# Fitting an antibody to a charged helix end on an Spx/MgsR family protein

A surface that mixes charged and oily side chains poses a chemical problem: a binder must cover the hydrocarbon while leaving each charge with water or a partner. Such a site lies at the C-terminal end of an Spx/MgsR family RNA polymerase-binding regulatory protein from a Calditrichota bacterium.

Target sequence: MIKVYGVPSCDQIKKTKTFFQKENIEFTFVNIRKETLDRDKLNKVIDQLGIDVVLNRRGMLYRKLGLKDKNLNNDQLADELFNEQGMIKRPLIEQGKLFHIGYNEQEILKFLKE

The binder is an antibody Fv, numbered sequentially along each chain.

Starting design: VH: EVQLQESGPSLVKPSQTLSLTCSVTGDSVTSRFWSWIRKFPGNKLEYMGYIILGGSTKYHPSLKSRISITRDTSKNQYYLQLNSVTTEDTATYYCARGNLRYWGQGTSVTVSS VL: DIVLTQSPATLSVTPGDSVSLSCRASQSIGRSLHWYQQKSHESPRLLIKYASQRLSGIPSRFSGSGSGTDFTLSINSVETEDFGMYFCQQDRTLLETFGGGTKLEIK

In silico complex, binder last:
């Protein structure tokens, strides 16, 4: 039921896996470099959380694509994010129809209460 | 539809252990957080503690030495055990799902000799 | 420990009056403040989550506001079914805590 999206080498993903294992929380890990989100799911994530929460503006991929200087609107940013999902902040955690981004143990537990 | 129902004794003697059961339907006790809350005479609420998906627990600091929350996944129930009760433990006890959207109807417990 | 202080302890009003109930936190909790109603012989009912988000099915006369340490539940034109206890609750940190409650009663 619980899915964790990210890349295996990410420190935040490693922390999330360790936390869930310690607490005996069952989850499925999804490597976004091997299985990207389809457009509908990414749109639901963005609609629920907002593009500024979902999009990693501080990473190498954002800089490499030059997005800082393009002054893109939110729809254009969502298109860029769909085309390069390595810019999705990690972890992205899914439970049912709800989504959460980021590693903080108390915030994750609050999210899982929902 | 999620439903919770408390059961257990309505009268417990001082120094004994209070044991309550929450029966859950419409959801699994292993899929969410499950809480015990009590309301004292005078209408004060206290969040006593919870059990999470994986079985770890967290308790109110004032109860930490006396409280235990456990579950039985085969019966889809979770339990409150409160040791060494005093008259100050007289309250209405509620089970609730962790987001506190769904509550049991409450069970009144009196601690009296 | 986050302490929530509700005031007043009791509000006596006539149906049709508009009222405001206060909840003050001992430290900032952002918007992680939720409001519950408990009528006699009933379990608590969640009215407002995250300071201002009214749940589906809750009448529009209920509204919430505030952030940080000061929060208000407003009831515009109190109806007879609104009398009872009102509690605020925080979940900024776990374990959650409740305020002491405000009793809304008929004058």
């Amino acid at each position: 039921m619980i899915k964790v999206y990210g890349v295996p080498s990410c420190d935040q993903i490693k922390k999330t896996k360790t936390f869930f294992q310690k607490e005996n929380i069952e989850f499925t890990f999804v490597n976004i470099r091997k299985e990207t989100l389809d457009r509908d799911k990414l749109n639901k994530v963005i609609d629920q959380l907002g593009i500024d929460v979902v999009l990693n503006r501080r990473g190498m991929l954002y800089r490499k694509l030059g997005l800082k200087d393009k002054n893109l609107n939110n729809d254009q940013l969502a298109d860029e994010l769909f085309n390069e999902q390595g810019m999705i902040k990690r972890p992205l955690i899914e439970q049912g129809k709800l989504f959460h981004i980021g590693y903080n143990e108390q915030e994750i537990l609050k999210f899982l209460k929902e | 539809e999620v439903q919770l129902q408390e059961s257990g004794p309505s009268l417990v003697k001082p120094s004994q252990t209070l044991s309550l059961t929450c029966s859950v339907t419409g959801d699994s006790v292993t899929s969410r957080f499950w809480s015990w809350i009590r309301k004292f005479p005078g209408n004060k609420l206290e969040y006593m503690g919870y059990i999470i998906l994986g079985g770890s627990t967290k308790y109110h600091p004032s109860l930490k030495s006396r409280i235990s929350i456990t579950r039985d996944t085969s019966k889809n129930q979770y339990y409150l055990q409160l040791n060494s009760v005093t008259t100050e433990d007289t309250a209405t006890y509620y089970c609730a799902r962790g987001n506190l959207r769904y509550w049991g109807q409450g069970t009144s417990v009196t601690v009296s000799s | 420990d986050i302490v929530l202080t509700q005031s007043p302890a009791t509000l006596s009003v006539t149906p049709g009056d508009s009222v405001s109930l206060s909840c003050r936190a001992s430290q900032s909790i952002g918007r992680s403040l939720h409001w519950y109603q408990q009528k006699s012989h009933e379990s608590p009912r969640l009215l407002i989550k995250y300071a201002s988000q009214r749940l589906s099915g809750i009448p529009s006369r209920f509204s919430g506001s505030g952030s940080g340490t000061d929060f208000t539940l407003s009831i515009n034109s109190v109806e007879t079914e609104d009398f009872g206890m009102y509690f605020c609750q925080q979940d900024r940190t776990l374990l959650e805590t409740f305020g002491g409650g405000t009793k809304l009663e008929i004058k």

All structures and binding effects described here are computed, not measured.

The target's last helix presents Gln106, Leu109, Lys110, Leu112 and Lys113, with Glu114 ending the chain and Glu23 on a neighbouring helix. Initially, VH Phe33 rests against target Leu109, Leu112 and Lys113, while VL Leu94 lies against target Leu109 and Lys110. VL Glu96 forms a salt bridge with target Lys113, and VH Ser56 hydrogen-bonds to target Glu23. Each trial is compared with the working design, the best one so far.

## CDR-H3 and CDR-H2 at the two helices

The first trial, VH Asn99→Phe, is predicted to weaken binding, so the starting design stays. Asn99, in CDR-H3, only brushes target Lys113 and Glu114, and the phenylalanine variant has no reliably modelled binding position. A nonpolar ring may be a poor neighbour for this charged chain end.

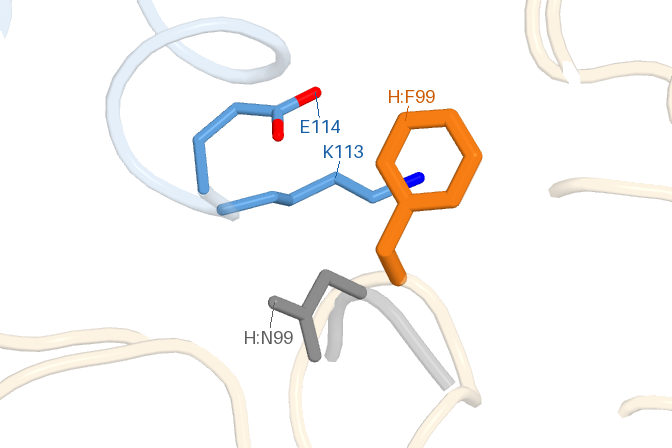
VH Asn99→Phe beside target Lys113 and Glu114, with the old side chain in gray, the new one in orange and target residues in blue. Dashes in these pictures mark polar contacts in a single prediction; the text goes by what most predictions agree on, which may be fewer bonds.

VH Ser56→Tyr, in CDR-H2, scores far below the working design and is dropped. Serine hydrogen-bonds to target Glu23, whereas the tyrosine variant cannot be placed with confidence. Both residues carry a hydroxyl, but tyrosine holds it much farther out, probably too far for the same bond.

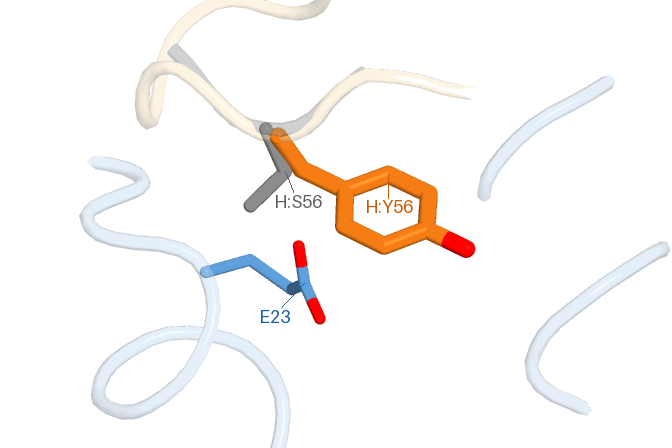
VH Ser56→Tyr near target Glu23, with the variant laid onto the earlier design's pose.

With VH Gly98→Trp, the modelled interaction gets much weaker, and glycine stays. This CDR-H3 residue makes only glancing contact with target Lys113, and the variant's placement is uncertain. Light contact need not mean spare room: the indole may crowd the interface or reshape the loop.

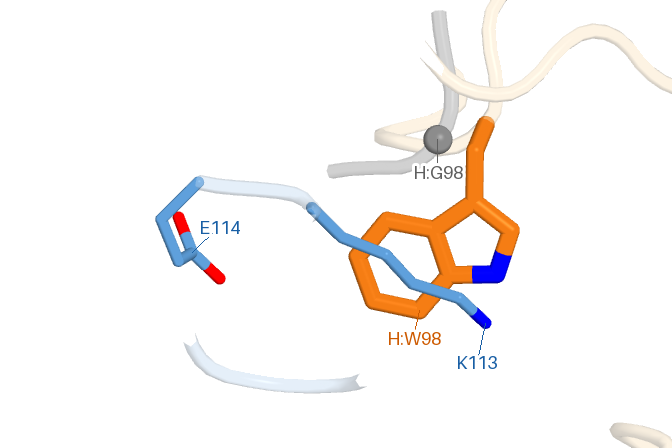
VH Gly98→Trp with target Lys113 and Glu114.

VH Gly98→Tyr is predicted to be highly damaging and is also discarded. The smaller, more polar ring again leaves no dependable model of the complex. This suggests that the position beside target Lys113 needs glycine's small size or its backbone freedom.

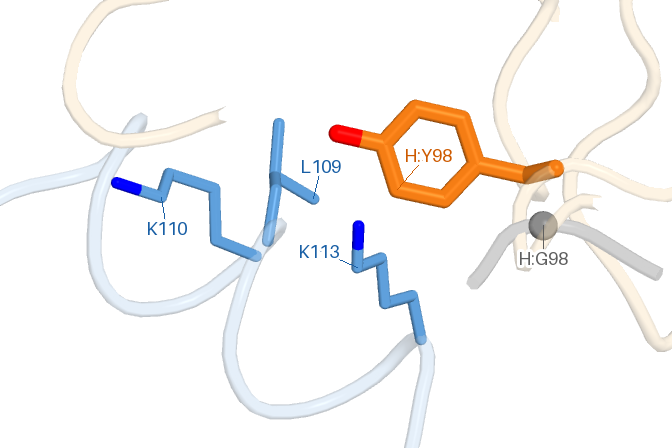
VH Gly98→Tyr with target Leu109, Lys110 and Lys113.

## The lysines and the leucine patch

VL Glu96→Asp, in CDR-L3, is predicted to strengthen binding and enters the working design. Either acid forms the salt bridge with target Lys113, but aspartate is one methylene shorter, and the surrounding contacts shift. VL Leu94 gains a backbone hydrogen bond to target Lys113 and settles against target Gln106. Meanwhile, VL Asp91 loses its backbone hydrogen bond to target Lys110, and VL Arg92 comes close to that lysine's like charge. The shorter acid may seat the loop better overall.

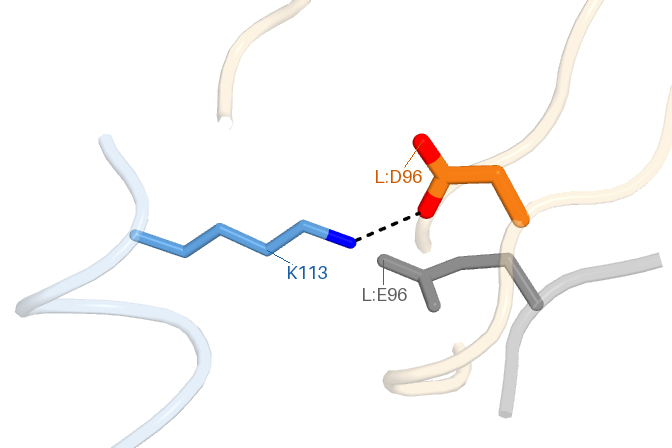
VL Glu96→Asp with target Lys113.

The next trial pairs VH Phe33→Tyr with VH Ile52→Leu. It scores far below the working design, and neither swap is kept. Phe33, in CDR-H1, covers target Leu109, Leu112 and Lys113, while Ile52, in CDR-H2, grazes target Glu23, Ile25 and Leu109. The variant has no trustworthy placement. A hydroxyl could be costly on an oily patch, as could altered branching, but this trial cannot separate the two.

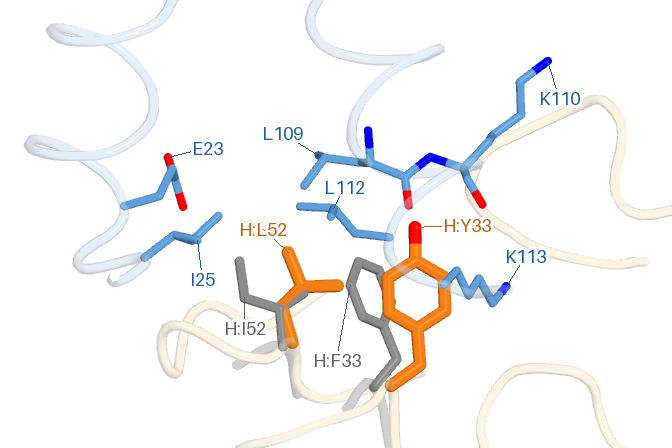
VH Phe33→Tyr and Ile52→Leu with target Glu23, Ile25, Leu109, Lys110, Leu112 and Lys113, the variant laid onto the earlier design's pose.

VL Arg92→Trp is predicted to be advantageous and is carried forward alongside VL Asp96. In CDR-L3, the arginine forms a salt bridge with target Glu107 but also sits near the positive charge of target Lys110. Tryptophan gives up both the attraction and the repulsion while keeping the backbone hydrogen bond to Lys110. Relief from the like charge plausibly outweighs the lost bridge.

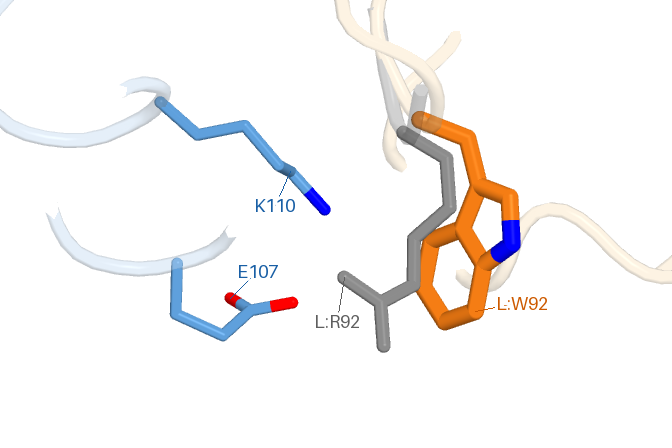
VL Arg92→Trp with target Glu107 and Lys110.

VL Leu94→Trp, two residues along, is predicted to weaken binding greatly, so leucine remains. It nestles against target Leu109 and Lys110, and its backbone hydrogen-bonds to target Lys113. With tryptophan, the model finds no convincing arrangement. A large, rigid ring probably cannot fit where the leucine lies against the helix.

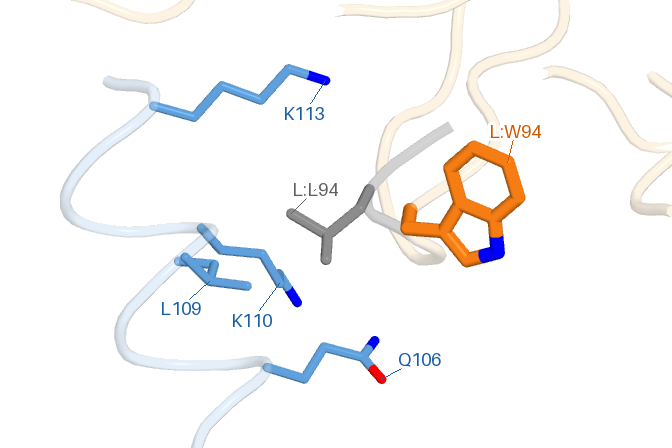
VL Leu94→Trp with target Gln106, Leu109, Lys110 and Lys113, the variant laid onto the earlier design's pose.

Combining VL Tyr50→Phe with VL Asp96→Glu makes the modelled interaction weaker, and the pair is set aside. Removing the hydroxyl from Tyr50, in CDR-L2, reduces a hydrogen bond with target Glu114 to a faint touch. Glu96 still forms the salt bridge with target Lys113, but it reverses an earlier favorable swap. Either change could account for the decline.

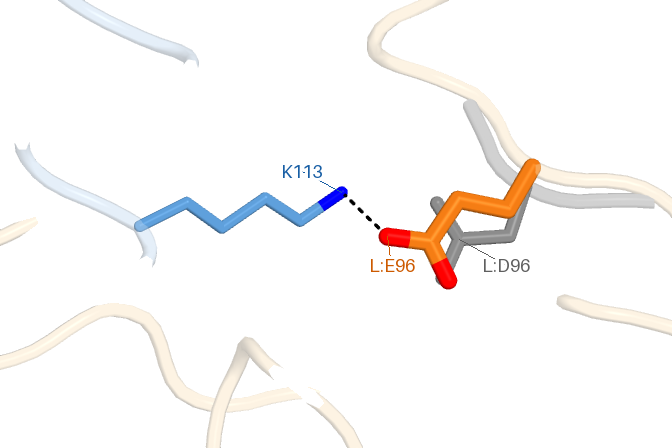
VL Asp96→Glu with target Lys113.

## CDR-H2 and the Glu23 edge

On its own, VH Ile52→Leu scores far below the working design and is not adopted. Isoleucine has only marginal contact with target Glu23, Ile25 and Leu109, yet the leucine variant cannot be positioned reliably. Those contacts do not explain so large an effect; isoleucine's branch near the backbone may help shape CDR-H2. This swap could also account for the earlier result with VH Phe33→Tyr, leaving that tyrosine's own effect unknown.

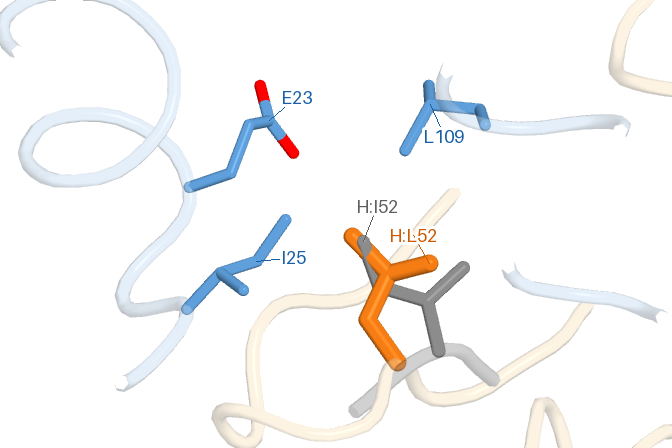
VH Ile52→Leu with target Glu23, Ile25 and Leu109.

For VH Ser56→His, the prediction is much weaker binding, and serine stays. Histidine can donate a hydrogen bond in principle, but no credible model shows it replacing the serine's bond to target Glu23. Together with the tyrosine result, this suggests that the spot suits a short donor better than a ring.

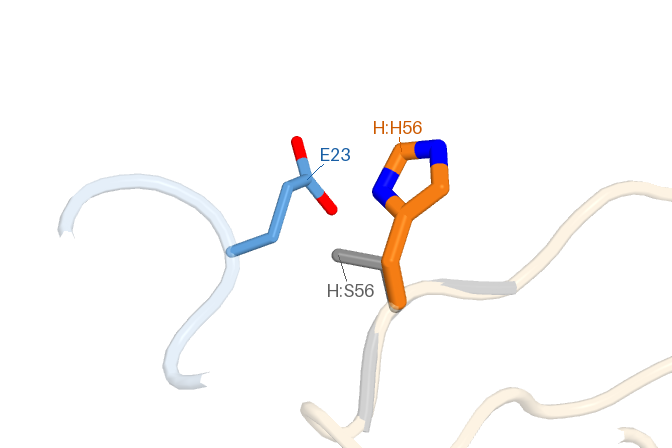
VH Ser56→His near target Glu23, with the variant laid onto the earlier design's pose.

## Around Lys113 and the chain end

VH Gly98→Glu together with VL Asp96→Glu is predicted to be very damaging, leaving the working design unchanged. Gly98 skims target Lys113 and Asp96 pairs with it, so an extra acid might seem a natural addition. However, the variant's binding position is unresolved. Crowding at VH 98 would agree with the aromatic trials, although the longer acid at VL 96 may contribute too.

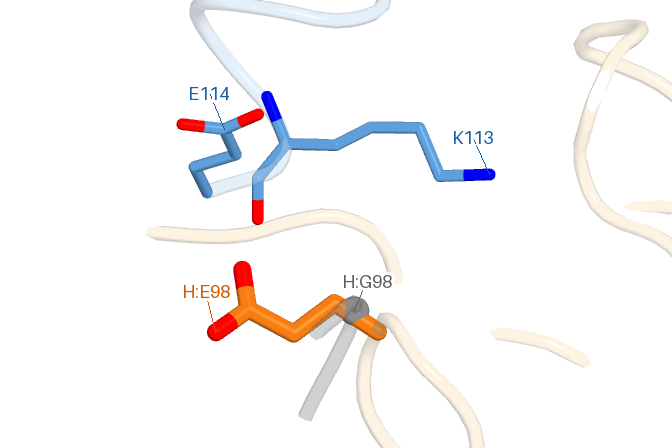
VH Gly98→Glu with target Lys113 and Glu114.

Lengthening a CDR-L3 acid through VL Asp91→Glu is predicted to weaken binding, and the swap is dropped. Aspartate is only just in contact with target Lys110, whereas glutamate brings its negative charge close to target Glu114. A hydrogen bond from framework residue VH Tyr47 to target Lys113 also disappears. Repulsion at the acidic chain end is a likely cause.

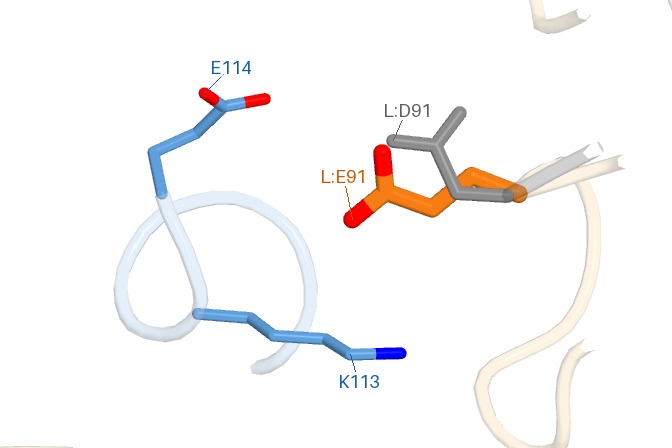
VL Asp91→Glu with target Lys113 and Glu114.

The modelled interaction gets far weaker with VH Tyr50→Arg, which is not retained. This CDR-H2 tyrosine lightly touches target Lys113, and the arginine variant yields no well-defined complex. Arginine may repel the lysine, or the lost ring may be needed to support nearby binder residues.

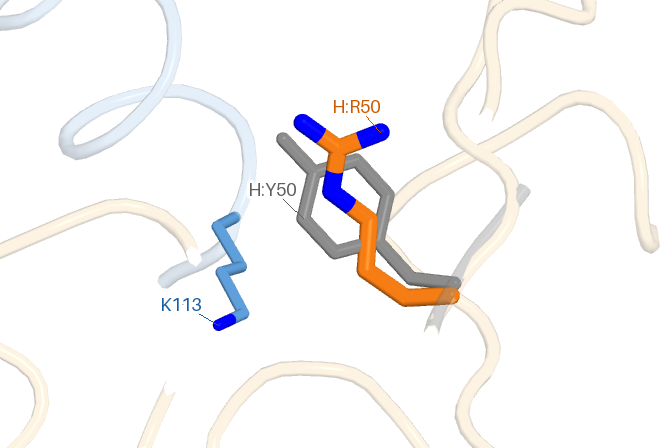
VH Tyr50→Arg near target Lys113, with the variant laid onto the earlier design's pose.

VL Tyr50→Arg together with VL Asp91→Thr scores above the working design, and both swaps are kept. Position 50 loses its hydrogen bond to target Glu114, and the arginine makes no consistent target contact. Thr91, like the aspartate, only brushes target Lys110. Direct contacts therefore do not explain the gain. Removing an acid and adding a base may suit the target's acidic chain end, but neither swap can be credited alone.

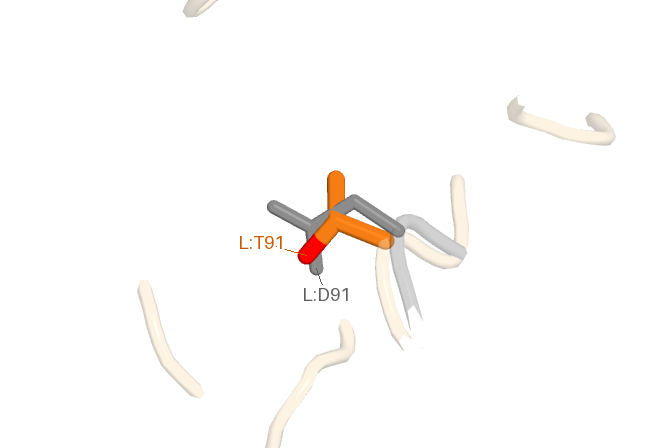
VL Asp91→Thr, with no target residue close enough to be drawn.

## The assembled interface

The best design overall carries VL Tyr50→Arg, Asp91→Thr, Arg92→Trp and Glu96→Asp, with VH unchanged. It scores far above the starting design, and its predicted interface is moderately confident.

Final design: VH: EVQLQESGPSLVKPSQTLSLTCSVTGDSVTSRFWSWIRKFPGNKLEYMGYIILGGSTKYHPSLKSRISITRDTSKNQYYLQLNSVTTEDTATYYCARGNLRYWGQGTSVTVSS VL: DIVLTQSPATLSVTPGDSVSLSCRASQSIGRSLHWYQQKSHESPRLLIKRASQRLSGIPSRFSGSGSGTDFTLSINSVETEDFGMYFCQQTWTLLDTFGGGTKLEIK

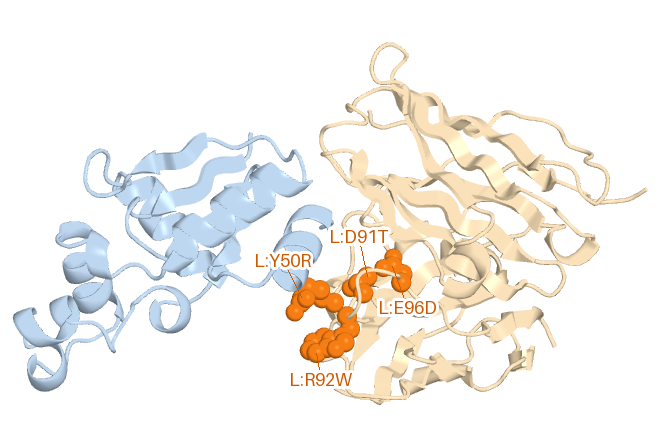
The whole final complex, with the target in pale blue, the binder in pale orange and the side chains that differ from the start as orange spheres.

## What the predictions favor at this site

The modelled interface centres on target Lys113. It forms a salt bridge with VL Asp96, a hydrogen bond with VH Tyr47, and backbone hydrogen bonds with VL Leu94 and VH Asn99, which also rests against target Glu114. The predictions favor the shorter acid at VL 96 and polar asparagine over phenylalanine at VH 99.

Nonpolar cover comes from VH Phe33, over target Leu109, Leu112 and Lys113, and from the moderately sized VL Leu94, against target Leu109 and Lys110. Beside that lysine, uncharged tryptophan is preferred to arginine at VL 92. Target Glu23 is best served by a small donor, VH Ser56. VL Arg50 and Thr91 are supported only as a pair.

The predictions argue against bulky rings at VH 56, VH 98 and VL 94, and against leucine in place of VH Ile52. They also disfavor arginine at VH 50, near target Lys113, and a long acid at VL 91, near target Glu114. This site appears to want closely fitted side chains, with like charges kept apart.